# Fitting an antibody Fv to a site of helices and loops

A binder that covers a mixed surface must bury nonpolar side chains while replacing the hydrogen bonds that polar groups made with water. This site, on a carboxymuconolactone decarboxylase-like domain-containing protein from Actinomycetota, posed that problem with leucines and alanines set among acidic residues and glycine-rich loops. All structures and effects on binding were computed, not measured.

Target: MDSERRERGLRVLGEVYAADLGITGDKDPYQEITVDHLFADVWTRPGLSIAERRMLVIGVVAALGRADLAELQFSSALARNELTPEQVDEIVVHLTHYVGWPQGSAINDAAQRAIAGHRGDG

Starting Fv: VH: QVQLQESGPGLVKPSETLSLTCAVSGHSLSIADNLGWIRQPPGRGLEWIGSILGIINTNTNPSLKSRATISVDTSKNQFSLKLNSVTAADTAVYYCARGRLVGKELNYWGQGTLVTVSS VL: DIQLTQSPSFLSASVGDRVTIICRASQGIDNYLAWYQQKPGKAPKLLIYAASNLRSGVPSRFSGSGSGTEFTLTISSLQPEDFATYYCQQAKKLPLTFGQGTKVEIK

Backbone model:
Amino acid sequence: MDSERRERGLRVLGEVYAADLGITGDKDPYQEITVDHLFADVWTRPGLSIAERRMLVIGVVAALGRADLAELQFSSALARNELTPEQVDEIVVHLTHYVGWPQGSAINDAAQRAIAGHRGDG
Amino acid sequence: QVQLQESGPGLVKPSETLSLTCAVSGHSLSIADNLGWIRQPPGRGLEWIGSILGIINTNTNPSLKSRATISVDTSKNQFSLKLNSVTAADTAVYYCARGRLVGKELNYWGQGTLVTVSS
Amino acid sequence: DIQLTQSPSFLSASVGDRVTIICRASQGIDNYLAWYQQKPGKAPKLLIYAASNLRSGVPSRFSGSGSGTEFTLTISSLQPEDFATYYCQQAKKLPLTFGQGTKVEIK
Repeated sequence: MDSERRERGLRVLGEVYAADLGITGDKDPYQEITVDHLFADVWTRPGLSIAERRMLVIGVVAALGRADLAELQFSSALARNELTPEQVDEIVVHLTHYVGWPQGSAINDAAQRAIAGHRGDG
Repeated sequence: QVQLQESGPGLVKPSETLSLTCAVSGHSLSIADNLGWIRQPPGRGLEWIGSILGIINTNTNPSLKSRATISVDTSKNQFSLKLNSVTAADTAVYYCARGRLVGKELNYWGQGTLVTVSS
Repeated sequence: DIQLTQSPSFLSASVGDRVTIICRASQGIDNYLAWYQQKPGKAPKLLIYAASNLRSGVPSRFSGSGSGTEFTLTISSLQPEDFATYYCQQAKKLPLTFGQGTKVEIK
């Protein structure tokens, strides 16, 4: 049971971020909850898709002004074909009017870096 | 301005453990980061030792046969390498580096520290 | 493991020359290819990511191209500060691997 949850959490984590993250190493309690609960049980709930859940996270990181986290989310969404570059631009336009222009500018820079680096191999 | 700085002993005796720390400034470590250790024996090419990806998953080069352990301390904004049971073959310049999680290119590097394995 | 082979391993060139370095991967890596420059005694510096995207602050005489298994780094007009060793690195699969390097020296 715990090993099945761990395996599911690691698989879903890699799917969400469209990245080969590996599966080795000891984990502290924060890392365990992140894998074994957030990714294993929350991201997998059937009520919202990964793409829909990602949109919520993008809103949160935009409000926090975390360009590095926003870039990760945009890059993952592009790689998974959840969003097109045009849709990423629309998200930035929309969110700028809720989080303000300083945060919007930081998120736009992140979006343009993600678009420039985009490689979908889905 | 993101900066990385390696620290640790420059001389290690055979069979002992090589231990290095990388301090990161100008950037708070997060799930967006690929934090890596790379080494370069004198006059030779680059070898990836391992990475901690997204501050969650540690991956090491199978060629090191589980001798390498990489860890992160986000409260200190640092990550570390331990390499057990060293031999003269482990003599190299050791670099810490930071890159993006998805692309895994290494956009920021420390200056490097020479570690010599000798009795 | 994905092996990267660079051609040539050594290159002698004059200031102003157009220099081309090839990196070949043992299996497909899409555009997950980076190029680094390393001068003696210094850490590598990232020049190009995702095969063709120039890192901010890198001179425009550097360019990258290719996808899949064959990639090219081009220096359109070699400058004195470009004499260095160049490495490609794949980022498609773990373990991350580097090419063996191409040393570019002044003629």

Binder residues carry H: (heavy chain) or L: (light chain), and target residues have no prefix. Numbering is sequential along each chain. Each variant was compared with the incumbent, the best design up to that point.

## 1. H:E105→R

H:E105→R left computed binding about the same and was not kept. In CDR-H3, the glutamate had no steady target partner. The arginine hydrogen-bonded to the G117 backbone and the pose shifted, but the extra bond brought no net advantage.

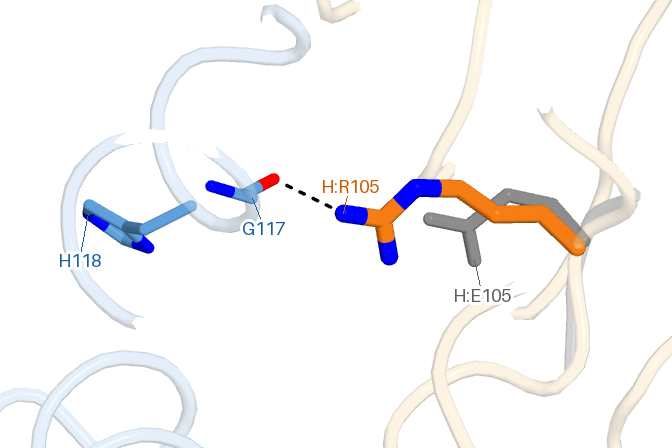
H:E105→R near target G117 and H118, with the old binder overlaid on the new pose (old side chain gray, new orange, target blue). The close-ups each come from a single predicted structure, whose polar contacts are dashed; the text counts only contacts that most of the models share.

## 2. H:K104→Q

H:K104→Q was predicted to strengthen binding and became the incumbent. Like the lysine, the glutamine hydrogen-bonded from CDR-H3 to the D20 backbone. The pose shifted, and H:N107 gained a hydrogen bond to the G122 backbone. The benefit may therefore have come from reseating the whole loop.

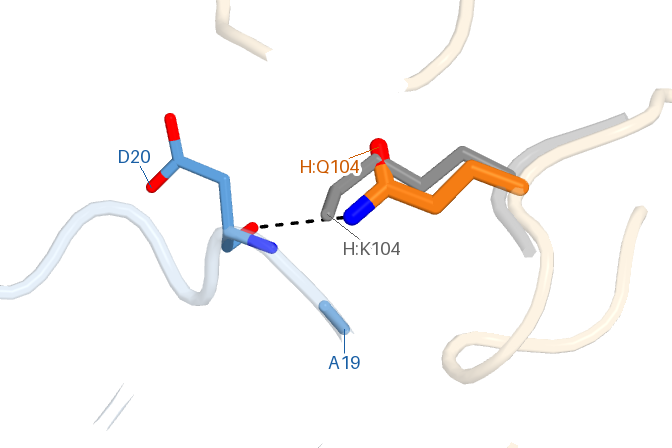
H:K104→Q near target A19 and D20, with the old binder overlaid on the new pose.

## 3. H:G103→L

With H:G103→L, computed binding went up, and the mutation was carried forward. The CDR-H3 glycine had only grazed A18. Leucine formed a backbone-to-backbone hydrogen bond with A18 and packed against A79, plausibly covering nonpolar surface that glycine could not reach. Elsewhere, H:I31 gained contact with L69, while H:N57 lost its bond to the G22 backbone.

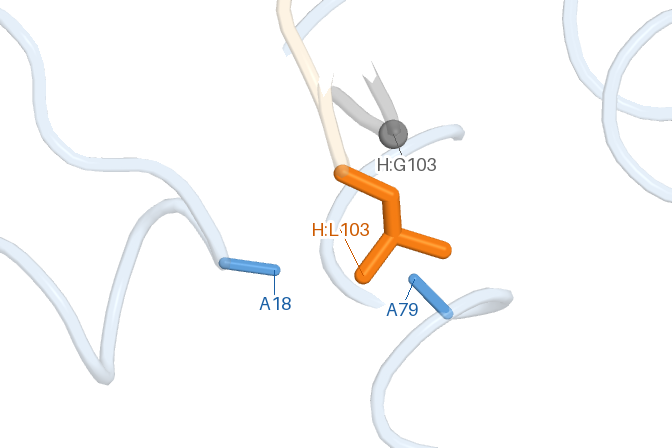
H:G103→L beside target A18 and A79.

## 4. H:L53→Q/H:R100→N

H:L53→Q/H:R100→N was a far poorer predicted binder and was dropped. In the incumbent, H:L53 of CDR-H2 rested on L21, and H:R100 of CDR-H3 on G117. The variant had no reliable pose, so its contacts could not be interpreted. The polar amides may have spoiled this packing, but neither mutation was tested alone.

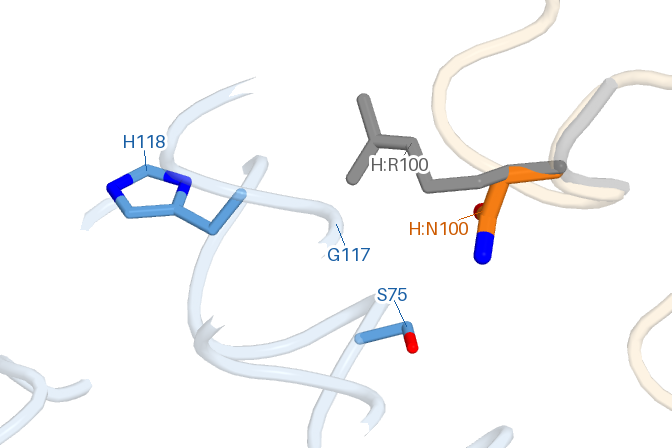
H:R100→N near target S75, G117 and H118, with the variant overlaid on the earlier pose.

## 5. H:N57→G/L:L94→S

H:N57→G/L:L94→S was predicted to destabilize the complex greatly. Glycine gave up the CDR-H2 hydrogen bond to the L21 backbone. In CDR-L3, the leucine had packed against D20 and bonded to it through its own backbone, whereas serine hardly reached it. Either loss could have mattered, and new packing of H:I56 against L21 did not compensate.

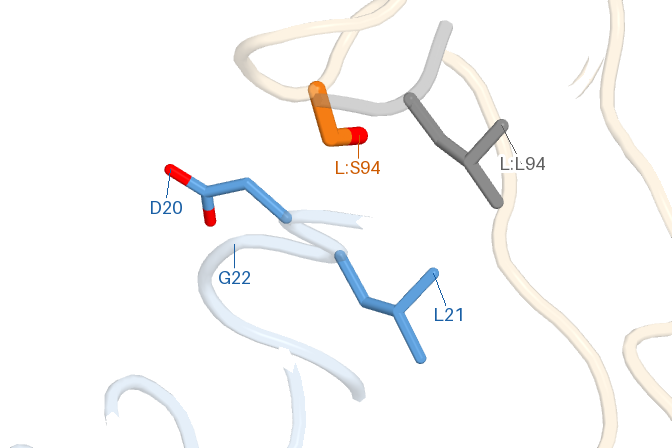
L:L94→S beside target D20, L21 and G22.

## 6. L:Y32→N

L:Y32→N sent computed binding sharply down. The CDR-L1 tyrosine had lain against A18, while the smaller, polar asparagine made no lasting contact. Although H:L101 gained packing against L72, the ring's cover over the alanine apparently mattered more.

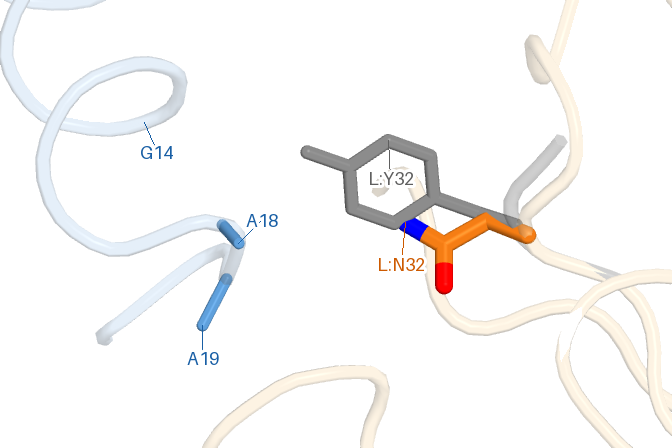
L:Y32→N near target G14, A18 and A19.

## 7. H:Y108→R

H:Y108→R made little difference to predicted binding, so the incumbent stayed. At the end of CDR-H3, tyrosine had only brushed D121 and G122. Arginine formed a salt bridge with D121, but L:S56 lost its hydrogen bond to that aspartate, suggesting that one polar partner had simply replaced another.

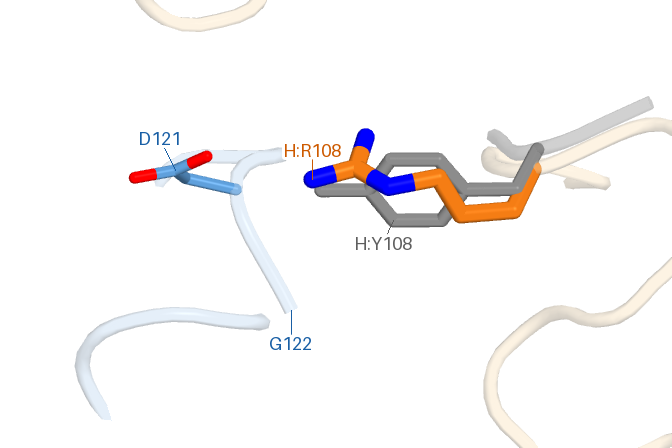
H:Y108→R beside target D121 and G122.

## 8. L:Y32→F

L:Y32→F was roughly neutral for computed binding and was not adopted. Phenylalanine packed against A18 as tyrosine had. Together with the asparagine result, this suggested that the ring mattered and the hydroxyl was dispensable.

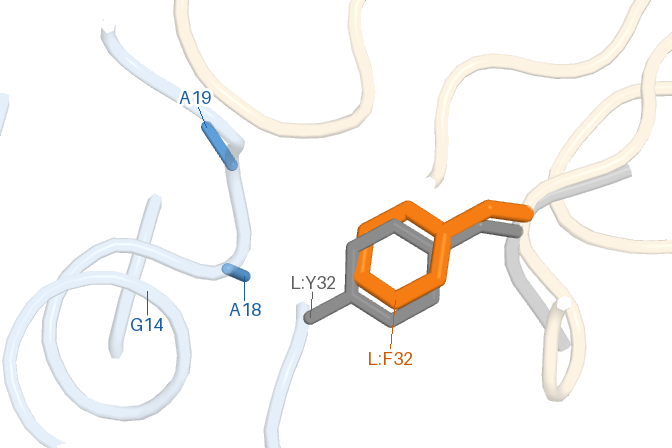
L:Y32→F near target G14, A18 and A19.

## 9. H:I31→W/H:N57→R

H:I31→W/H:N57→R was predicted to weaken binding severely. In CDR-H1, tryptophan kept the contact with D68 but exchanged L69 for L72. The arginine lost the asparagine's bond to the L21 backbone and lay against G22 and I23, with its positive charge close to K27. Repulsion, added bulk or the missing bond could each have contributed.

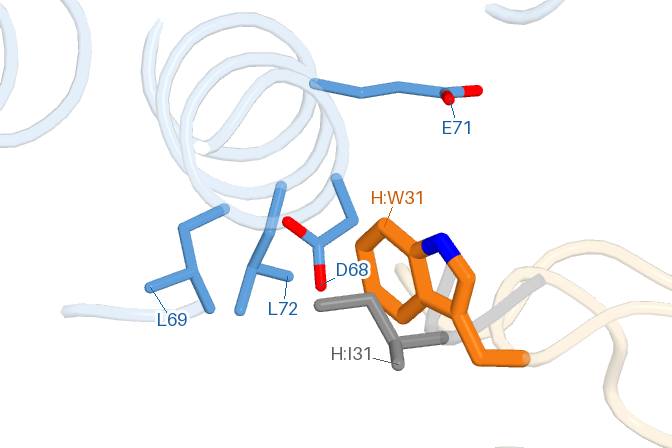
H:I31→W beside target D68, L69, E71 and L72.

## 10. L:S56→I

After L:S56→I, computed binding was essentially unchanged, and serine was retained. This CDR-L2 position traded a hydrogen bond to D121 for packing against it, apparently an even exchange.

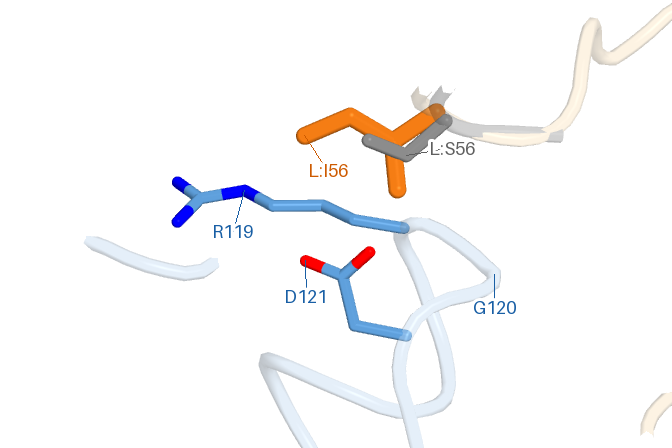
L:S56→I near target R119, G120 and D121.

## 11. H:N34→V/L:Y49→F

H:N34→V/L:Y49→F was a far better predicted binder and became the incumbent. The framework residue L:Y49 had hydrogen-bonded to the H118 and G120 backbones and packed against G120. Phenylalanine, lacking the hydroxyl, packed against both. L:S56 gained a backbone-to-backbone bond with G120 and packing against D121. H:N57 regained its bond to G22, while H:L53 lost contact with L21.

Removing the hydroxyl may have let the target's tail settle against the light chain. Neither residue at H:34, in CDR-H1, touched the target steadily, but valine could have acted within the Fv, so the credit belongs to the pair.

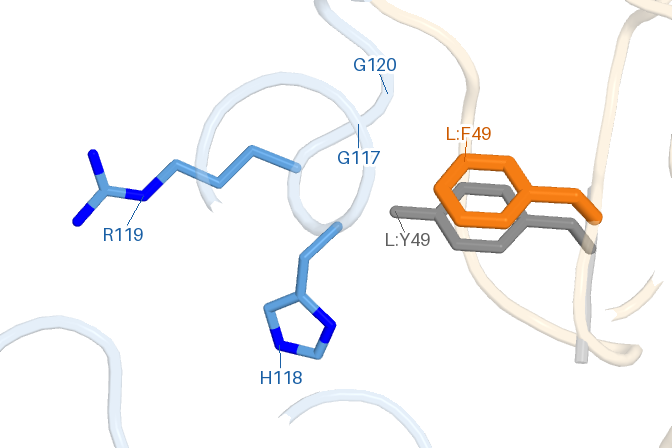
L:Y49→F beside target G117, H118, R119 and G120.

## 12. H:R100→H

H:R100→H lowered computed binding. Histidine kept the packing against G117, and it also touched G122 and bonded to its backbone. However, the backbone bond between L:S56 and G120 disappeared, which may have outweighed the local gains.

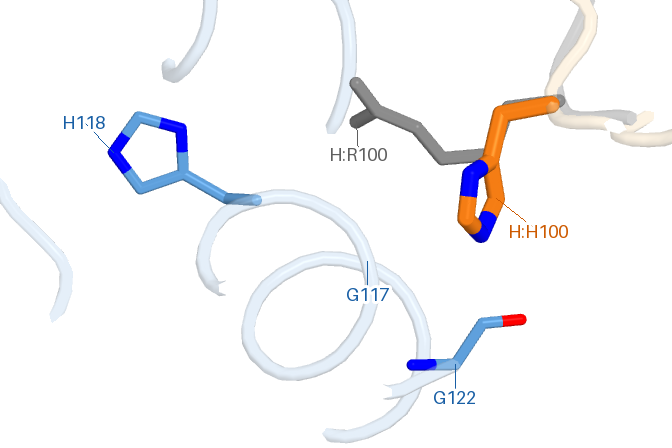
H:R100→H near target G117, H118 and G122.

## 13. L:Y32→F

Tried on the new incumbent, L:Y32→F again left predicted binding about level and was not kept. Both rings rested on A18, consistent with the hydroxyl adding little in either background.

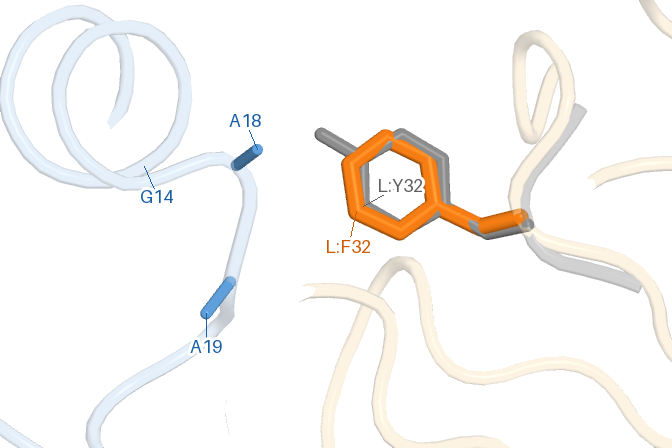
L:Y32→F beside target G14, A18 and A19.

## 14. H:R100→L

H:R100→L was predicted to destabilize the complex greatly. Leucine still packed against G117, while H:L53 gained contact with L21 and L:R55 with G120. The L:S56 backbone bond to G120 was lost, as with histidine, so that loss alone did not explain the larger penalty. A purely nonpolar side chain may suit this position poorly.

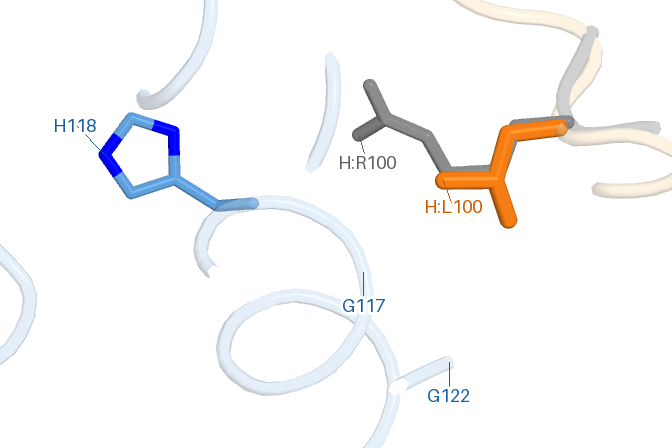
H:R100→L near target G117, H118 and G122.

## 15. H:R100→K

H:R100→K gave a poorer predicted binder, and arginine stayed. Lysine formed a salt bridge with E71 and touched G122 as well as G117. H:L53 regained L21, and L:R55 packed against G120 and bonded to its backbone. Yet L:S56 lost both its backbone bond to G120 and its packing against D121. Positive charge alone seemed insufficient to preserve the arrangement around the tail.

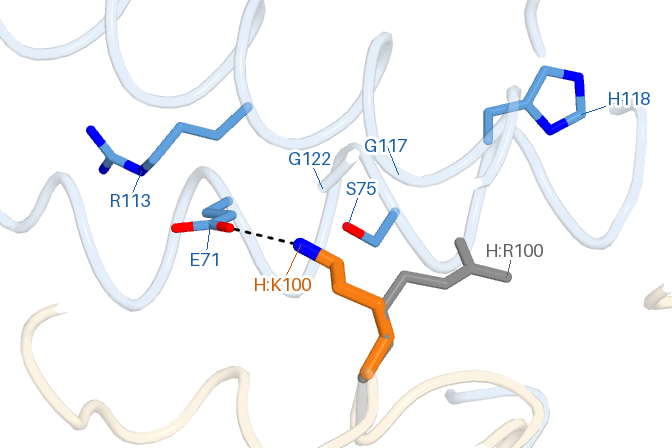
H:R100→K among target E71, S75, R113, G117, H118 and G122.

## The final design

The best design carried H:N34→V/H:G103→L/H:K104→Q/L:Y49→F. It was a far better predicted binder than the start, with a confidently modelled interface.

Final Fv: VH: QVQLQESGPGLVKPSETLSLTCAVSGHSLSIADVLGWIRQPPGRGLEWIGSILGIINTNTNPSLKSRATISVDTSKNQFSLKLNSVTAADTAVYYCARGRLVLQELNYWGQGTLVTVSS VL: DIQLTQSPSFLSASVGDRVTIICRASQGIDNYLAWYQQKPGKAPKLLIFAASNLRSGVPSRFSGSGSGTEFTLTISSLQPEDFATYYCQQAKKLPLTFGQGTKVEIK

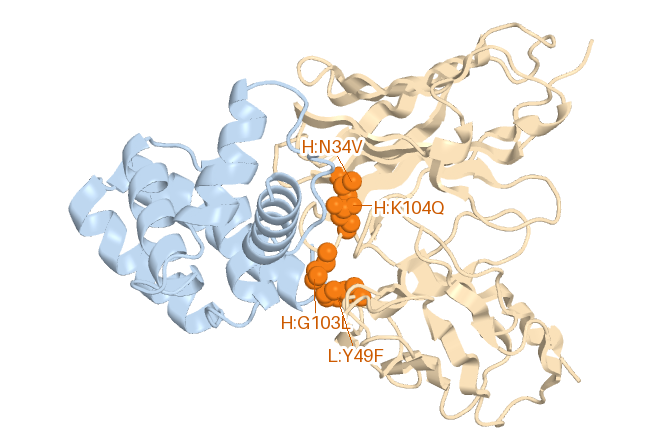
The final complex, with the target pale blue, the binder pale orange and side chains that differ from the start as orange spheres.

## What this target wants

The predictions favored a nonpolar CDR-H3 tip: H:L101 on L21 and L72, H:V102 on S75 and S76, and H:L103 on A79. Around it, H:I31 covered D68 and L69, L:L94 covered D20, and either tyrosine or phenylalanine at L:32 covered A18. Neutral amides suited the exposed loop backbone, with H:Q104 at D20, H:N57 at L21 and G22, and H:N107 joining H:R98 at G122.

At the target's tail, the favored arrangement had arginine at H:100, phenylalanine at L:49 (introduced with valine at H:34), and the L:56 backbone bonded to G120. Extra arginines at H:105 or H:108 offered no clear benefit. The predictions argued against replacing H:R100, even with lysine, and against swapping the L:32 ring for a small polar group. On the weaker evidence of paired mutations, they also discouraged glycine or arginine at H:57, serine at L:94 and tryptophan at H:31.